The target is small ubiquitin-related modifier 1 (SUMO1) from Euphyllophyta: MSAAGEEDKKPAGGEGGGAHINLKVKGQDGNEVFFRIKRSTQLKKLMNAYCDRQSVDMNAIAFLFDGRRLRGEQTPDELEMEDGDEIDAMLHQTGGCLPA

The starting binder is a nanobody: QVQLVESGGGVVQPGRSLRLSCAASGFTRPPASMGWYRQAPGKQRELVARIEVKGRSINYADSVKGRFTISRDNSKNTMYLQMNSLKPEDTAVYYCAAEEPISPDMYISYWGQGTQVTVSS

The two are predicted to dock like this:
């Protein structure tokens, strides 16, 4: 049952976990942006696209999954993300903790 | 502020018809593709029908071929799903979705809140 028709055009069908999954990015204002992304794609692409659409600086946003801060080099595969998972985009407060 | 708003859902008897509408607003350009998905209780969400702006490609799930027709009015950014010969198995929440490619590996997707379609005797 291939629910994700986007992969049908690839003739080499045996090898990879290159399937796309849907991820929701939820901002503090309740705004939601959905991405369909390959499990092997670095999350910095998602982070950049989100920040560009929201007209915010990447340094001002912390992205969280399962309560852990995401890094741009990570992929959905490495984090064991599943279709429909949520990422929280939170305004990063830098006051008080910077000296450490 | 992109919005997709579904309408036209309801409760109908088997064999009857419904027409779903999806009004899209807030897009600076027509989205590259739009589609209808559905999710019945306890089941995975599945594609019902998809229509692309470029190439006018249309795809239907096997379970609805010949009964459902997707269409799109680009001047109004509105998509329709004509649902004929409805069966109890068509009961689900129907979602409107739109997609734009950002890169070969990633798409931005937009989803409506869903409209309930219930087919029961």
């Amino acid at each position: 049952m291939s629910a994700a028709g986007e992969e049908d055009k690839k003739p080499a069908g045996g090898e990879g976990g290159g399937a796309h999954i849907n991820l929701k990015v939820k901002g503090q204002d309740g705004n939601e942006v959905f991405f369909r992304i390959k499990r092997s794609t670095q999350l910095k692409k998602l982070m950049n696209a989100y920040c560009d659409r929201q007209s915010v600086d990447m340094n001002a946003i912390a992205f969280l999954f399962d309560g852990r801060r995401l890094r741009g080099e990570q992929t959905p595969d490495e984090l064991e993300m599943e279709d429909g998972d949520e990422i929280d985009a939170m305004l990063h407060q830098t006051g008080g903790c910077l000296p450490a | 502020q992109v919005q997709l708003v579904e309408s036209g859902g309801g409760v109908v008897q088997p064999g009857r018809s419904l027409r779903l509408s999806c009004a899209a607003s807030g897009f600076t350009r027509p989205p590259a593709s739009m589609g209808w998905y559905r999710q019945a209780p306890g089941k995975q969400r599945e594609l019902v029908a998809r229509i692309e702006v470029k190439g006018r490609s249309i795809n239907y799930a096997d379970s609805v071929k010949g009964r459902f027709t997707i269409s799109r009015d680009n001047s109004k950014n509105t998509m329709y799903l004509q649902m004929n010969s409805l069966k109890p198995e068509d009961t689900a929440v129907y979602y409107c979705a739109a997609e734009e490619p950002i890169s070969p590996d990633m798409y931005i997707s937009y989803w409506g809140q869903g409209t309930q379609v219930t087919v029961s005797s």

The site centres on the target strand from V33 to K38, flanked by H20 and N22 and by a helix bearing K45, L46, A49 and R53. The binder's CDR3 loop pairs with this strand through backbone hydrogen bonds from its D105, Y107 and S109. Numbering is sequential along each chain and follows no antibody scheme. Every structure and binding effect described here is computed rather than measured.

The first round mutates the binder with Y110F, which pushes predicted binding downward from that of the starting design. Tyrosine only grazes target R53, whereas phenylalanine rests against it. However, the pose shifts, and binder Y107 leaves target H20 as binder I108 reaches target V33. The rearrangement may cost more than the new packing returns.

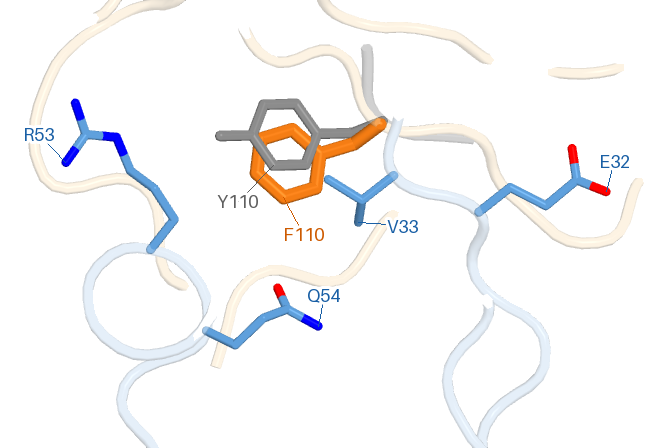
Y110F is shown near target V33 and R53, with the old side chain gray, the new one orange and target residues blue. The close-ups each come from a single predicted structure, whose polar contacts are dashed; the discussion ignores those that don't recur across predictions.

The M106Y variant is predicted to bind far worse. Methionine lies among target F35, I37, K45 and L46, while the variant cannot be placed reliably. This largely hydrophobic pocket probably cannot accommodate a bulky ring with a polar tip.

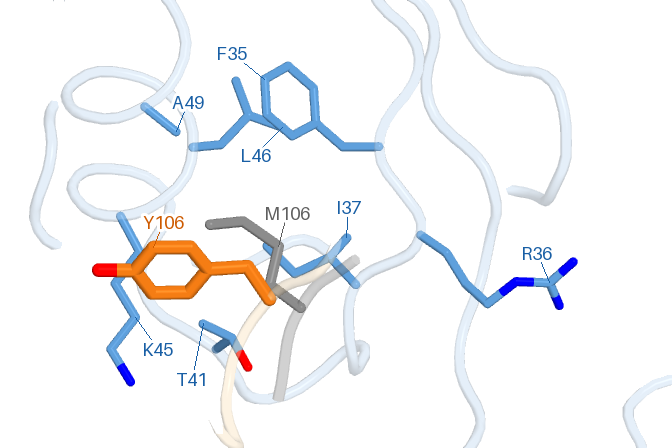
M106Y is overlaid on the earlier pose, among target F35, I37, K45 and L46.

Taken together, R50K and Y107W appear neutral for computed binding. Lysine keeps the positive charge but, in a shifted pose, no longer sits close to target R36. Tryptophan reproduces the tyrosine's packing on target H20 and R36 and its backbone bond, suggesting room for either ring. Neither mutation is kept.

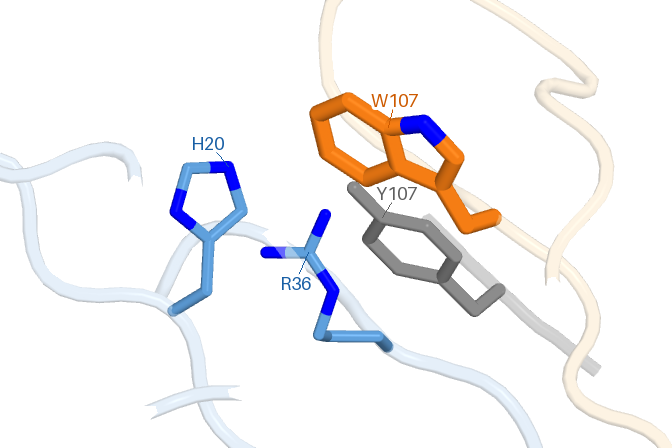
Y107W is shown beside target H20 and R36.

If D105W is introduced, the prediction is impaired binding. Aspartate forms a salt bridge with target K45 and hydrogen bonds involving the backbone with H20 and K38. Tryptophan merely lies against target T41 and K45, apparently a poor exchange for those polar links.

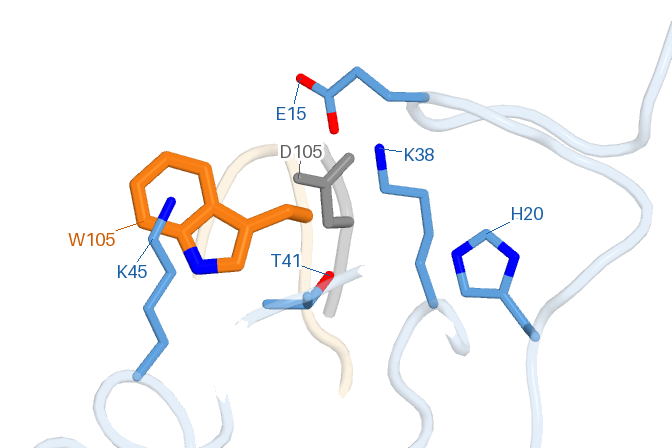
D105W is shown with target H20, K38, T41 and K45.

The pair I102T and I108L leaves predicted binding essentially where it was. Leucine preserves the packing on target F35 and R53, while the smaller, more polar threonine loses touch with F35. That contact from position 102 seems dispensable here, but the pair is not adopted.

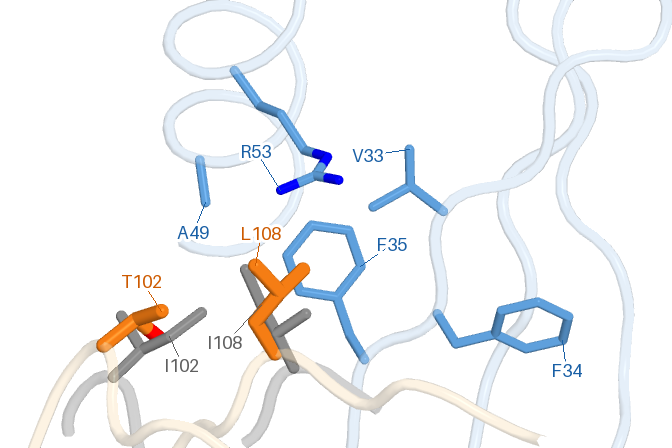
I108L and I102T are shown near target F35, A49 and R53.

The variant carrying E99P and D105Y is expected to bind far worse. It removes the acids that pair with target R36 and K45, and no trustworthy pose emerges. Proline may also distort the base of the loop, although the two mutations cannot be judged separately.

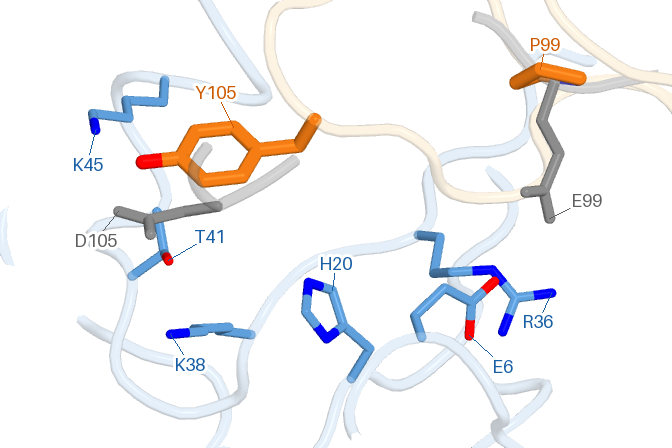
D105Y and E99P are overlaid on the earlier pose, near target R36, K38 and K45.

On its own, Y110D appears to disfavor modelled binding. A glancing contact with target R53 becomes a salt bridge, yet the pose shifts, trading contact with target H20 for V33 just as with Y110F. Tyrosine may therefore help position the loop in a way neither replacement does.

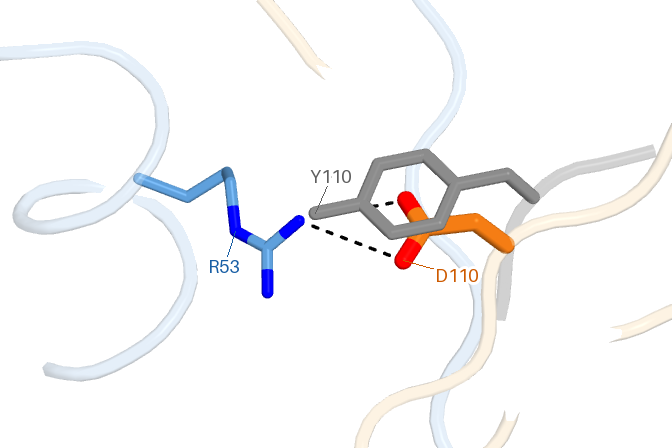
Y110D is shown beside target R53.

If E99Y and S109G are introduced, the computed verdict is weaker binding. Tyrosine gives up the salt bridge to target R36 and leans on F34, while glycine keeps the backbone bond to F34 but loses the serine's packing. The pose moves, and either the lost charge or a looser backbone could be responsible.

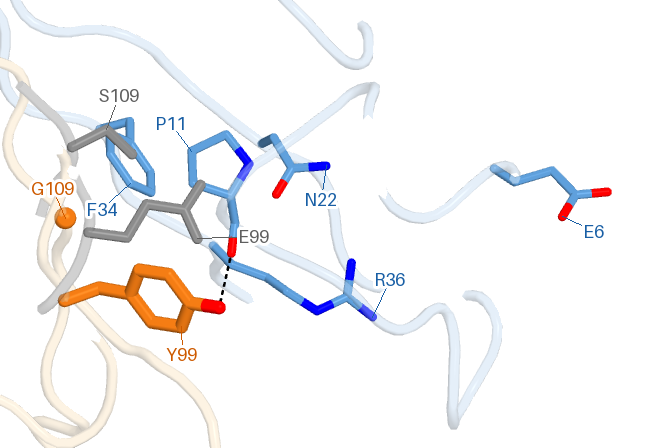
S109G and E99Y are shown with target N22, F34 and R36.

Combining Y107R with S109A lowers predicted binding. The original residues lie against target H20, R36 and F34, but the variant's placement is too uncertain to assign contacts. Repulsion between the new arginine and target R36 is plausible, though alanine may contribute.

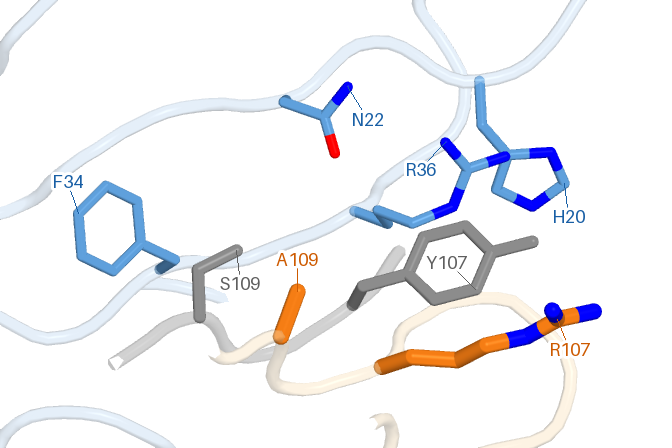
Y107R and S109A are shown near target H20, F34 and R36.

The R56G variant is predicted to bind better than the starting design. Neither residue at this CDR2 position makes a lasting contact with the target, so the contacts do not explain the gain. Glycine might ease a turn or reduce positive charge near a basic site. This variant becomes the best design so far.

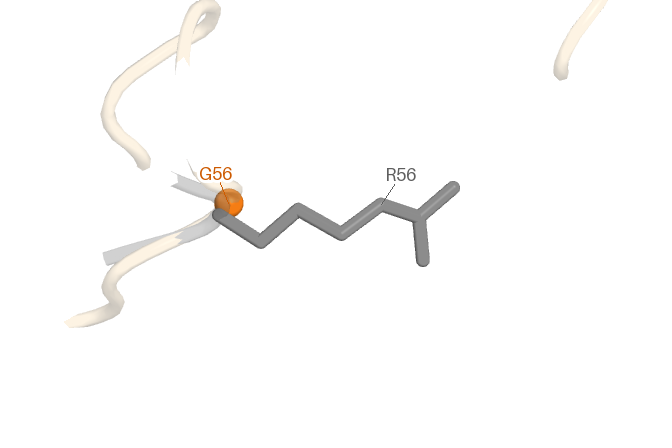
R56G is shown with no target residue close enough to be drawn.

Added to that design, R50N and Y107W appear to disfavor computed binding. Asparagine removes a like charge near target R36, and tryptophan keeps the tyrosine's contacts there. However, the pose shifts, breaking the salt bridge from binder E99 to R36 and the packing of binder S109 on target F34. The earlier tolerance of Y107W casts suspicion on asparagine without isolating it.

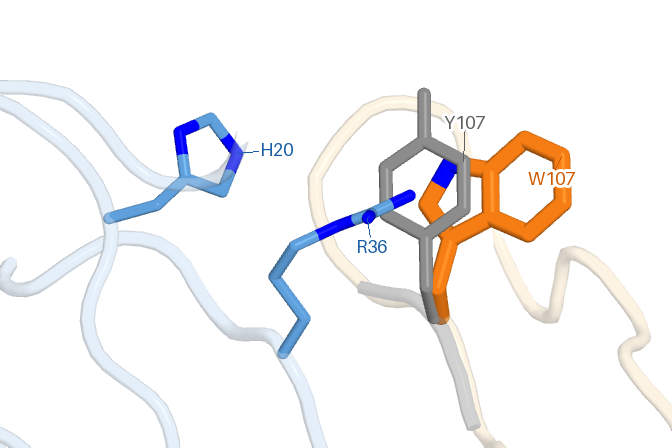
Y107W is shown with target H20 and R36.

If E99D and M106L are introduced, the prediction is improved binding. Aspartate keeps the salt bridge to target R36 on a shorter side chain, and leucine touches the same pocket residues as methionine. Both are less flexible and may lose less freedom on binding, though this round cannot divide the credit. Both join R56G in the best design so far.

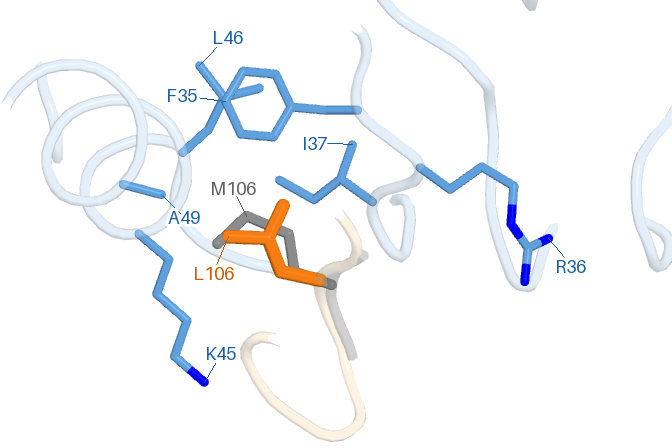
M106L is shown among target F35, I37, K45 and L46.

D99F moves predicted binding essentially nowhere. Phenylalanine still lies against target R36 but cannot form the salt bridge. Elsewhere, binder I102 gains target A49 and binder Y107 loses target H20. Packing may offset the missing charge, and aspartate stays.

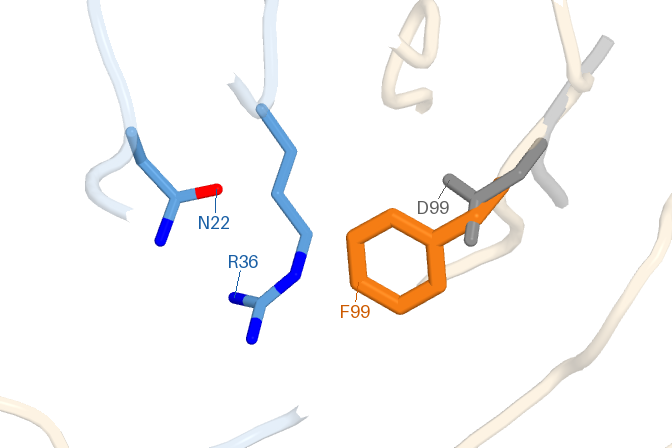
D99F is shown beside target N22 and R36.

The variant with D99T and S109N is expected to bind about as well as the best design so far. Threonine loses the hold on target R36, and asparagine retains only the backbone bond to F34. A new hydrogen bond from binder P104 to target H20 may compensate, as may the separation of binder R50 from R36. The pair is set aside.

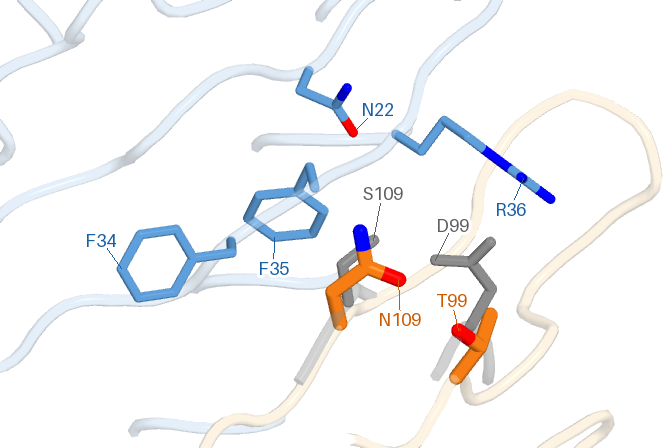
S109N and D99T are shown near target F34, F35 and R36.

Taken together, D99Q and P104S appear neutral for modelled binding and are not retained. Glutamine rests on target R36 without the salt bridge, while serine, like proline, only brushes target H20. The charge at binder position 99 again seems replaceable in this background.

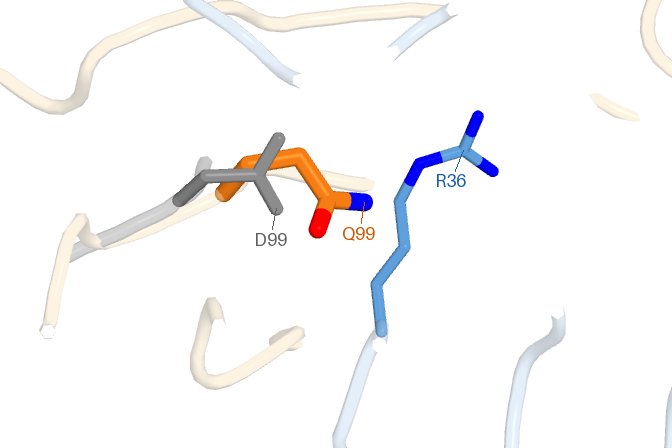
D99Q is shown beside target R36.

If E100W is introduced, the computed verdict is a large improvement. Glutamate forms a salt bridge with target R53, whereas tryptophan has no persistent target contact. Nearby, binder I102 gains packing on target F35 and A49, and binder I108 moves from F35 to V33. Tryptophan may thus act indirectly, reshaping CDR3 so that its hydrophobic residues fit better. The mutation is carried forward.

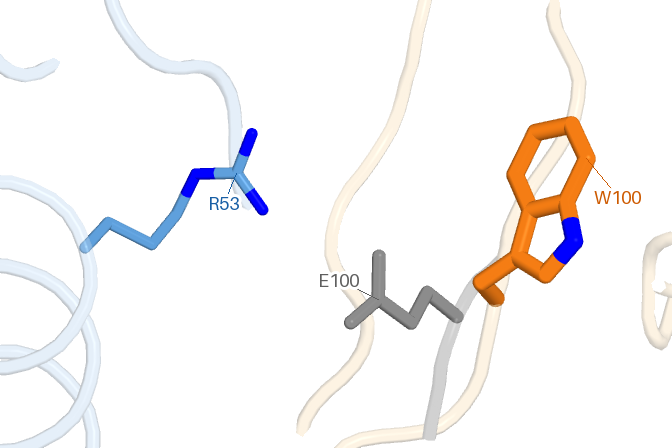
E100W is shown with target R53.

Pairing D99V with D105G pushes predicted binding downward. Valine touches target R36 without a salt bridge. Glycine keeps the backbone bond to target K38 but loses the aspartate's packing on K38 and T41 and its hydrogen bond to T41. Binder Y37 also loses its hydrogen bond to target N22, so several polar losses may add up.

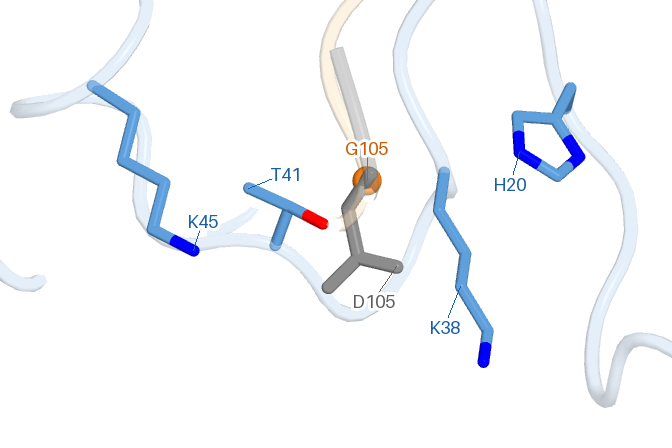
D105G is shown near target H20, K38, T41 and K45.

The D99E variant, which restores the starting residue, is predicted to bind far worse than the best design so far. Both acids pack and form a salt bridge with target R36, but binder Y107 and S109 lose their packing on target H20 and F34. Since glutamine and phenylalanine were tolerated before E100W, length alone is an unlikely explanation, and the preference for aspartate may depend on the surrounding loop.

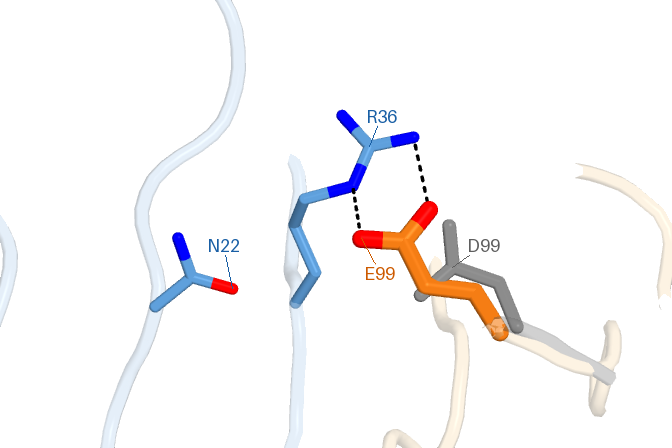
D99E is shown beside target N22 and R36.

The best design overall carries R56G, E99D, E100W and M106L, and is predicted to bind far better than the start: QVQLVESGGGVVQPGRSLRLSCAASGFTRPPASMGWYRQAPGKQRELVARIEVKGGSINYADSVKGRFTISRDNSKNTMYLQMNSLKPEDTAVYYCAADWPISPDLYISYWGQGTQVTVSS

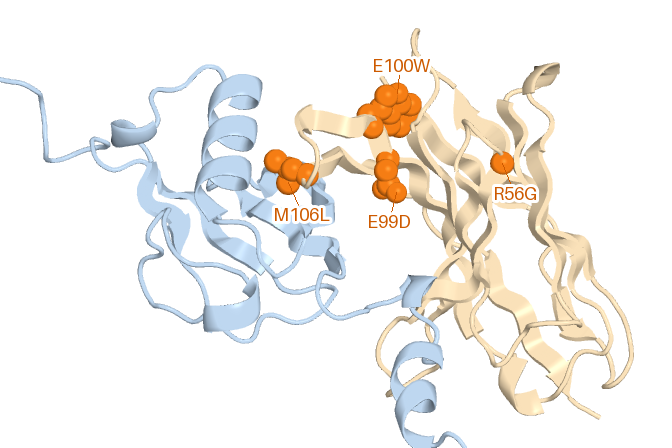
The whole final complex is shown with the target pale blue, the binder pale orange and the mutated side chains as orange spheres.

The predictions favor a binder whose CDR3 pairs its backbone with target F34, R36 and K38. Along that stretch, they favor aspartate at 105 beside target T41, leucine at 106 in the pocket between strand and helix, an aromatic ring at 107 against target H20 and R36, and aliphatic packing from 102 and 108. In the confidently modelled final complex, framework residues extend the interface, with binder Y37, Q44, R45 and W111 meeting target N22, E82, D83 and F34, respectively.

The predictions also favor glycine at 56 and tryptophan at 100, although neither steadily touches the target, and in that setting aspartate over glutamate at 99. They disfavor tyrosine in the pocket at 106, bulky rings at 105, and phenylalanine or aspartate in place of binder Y110. A salt bridge alone is a poor guide at this site, since predicted binding falls with a mutation that creates one to target R53 and rises sharply with a mutation that removes one.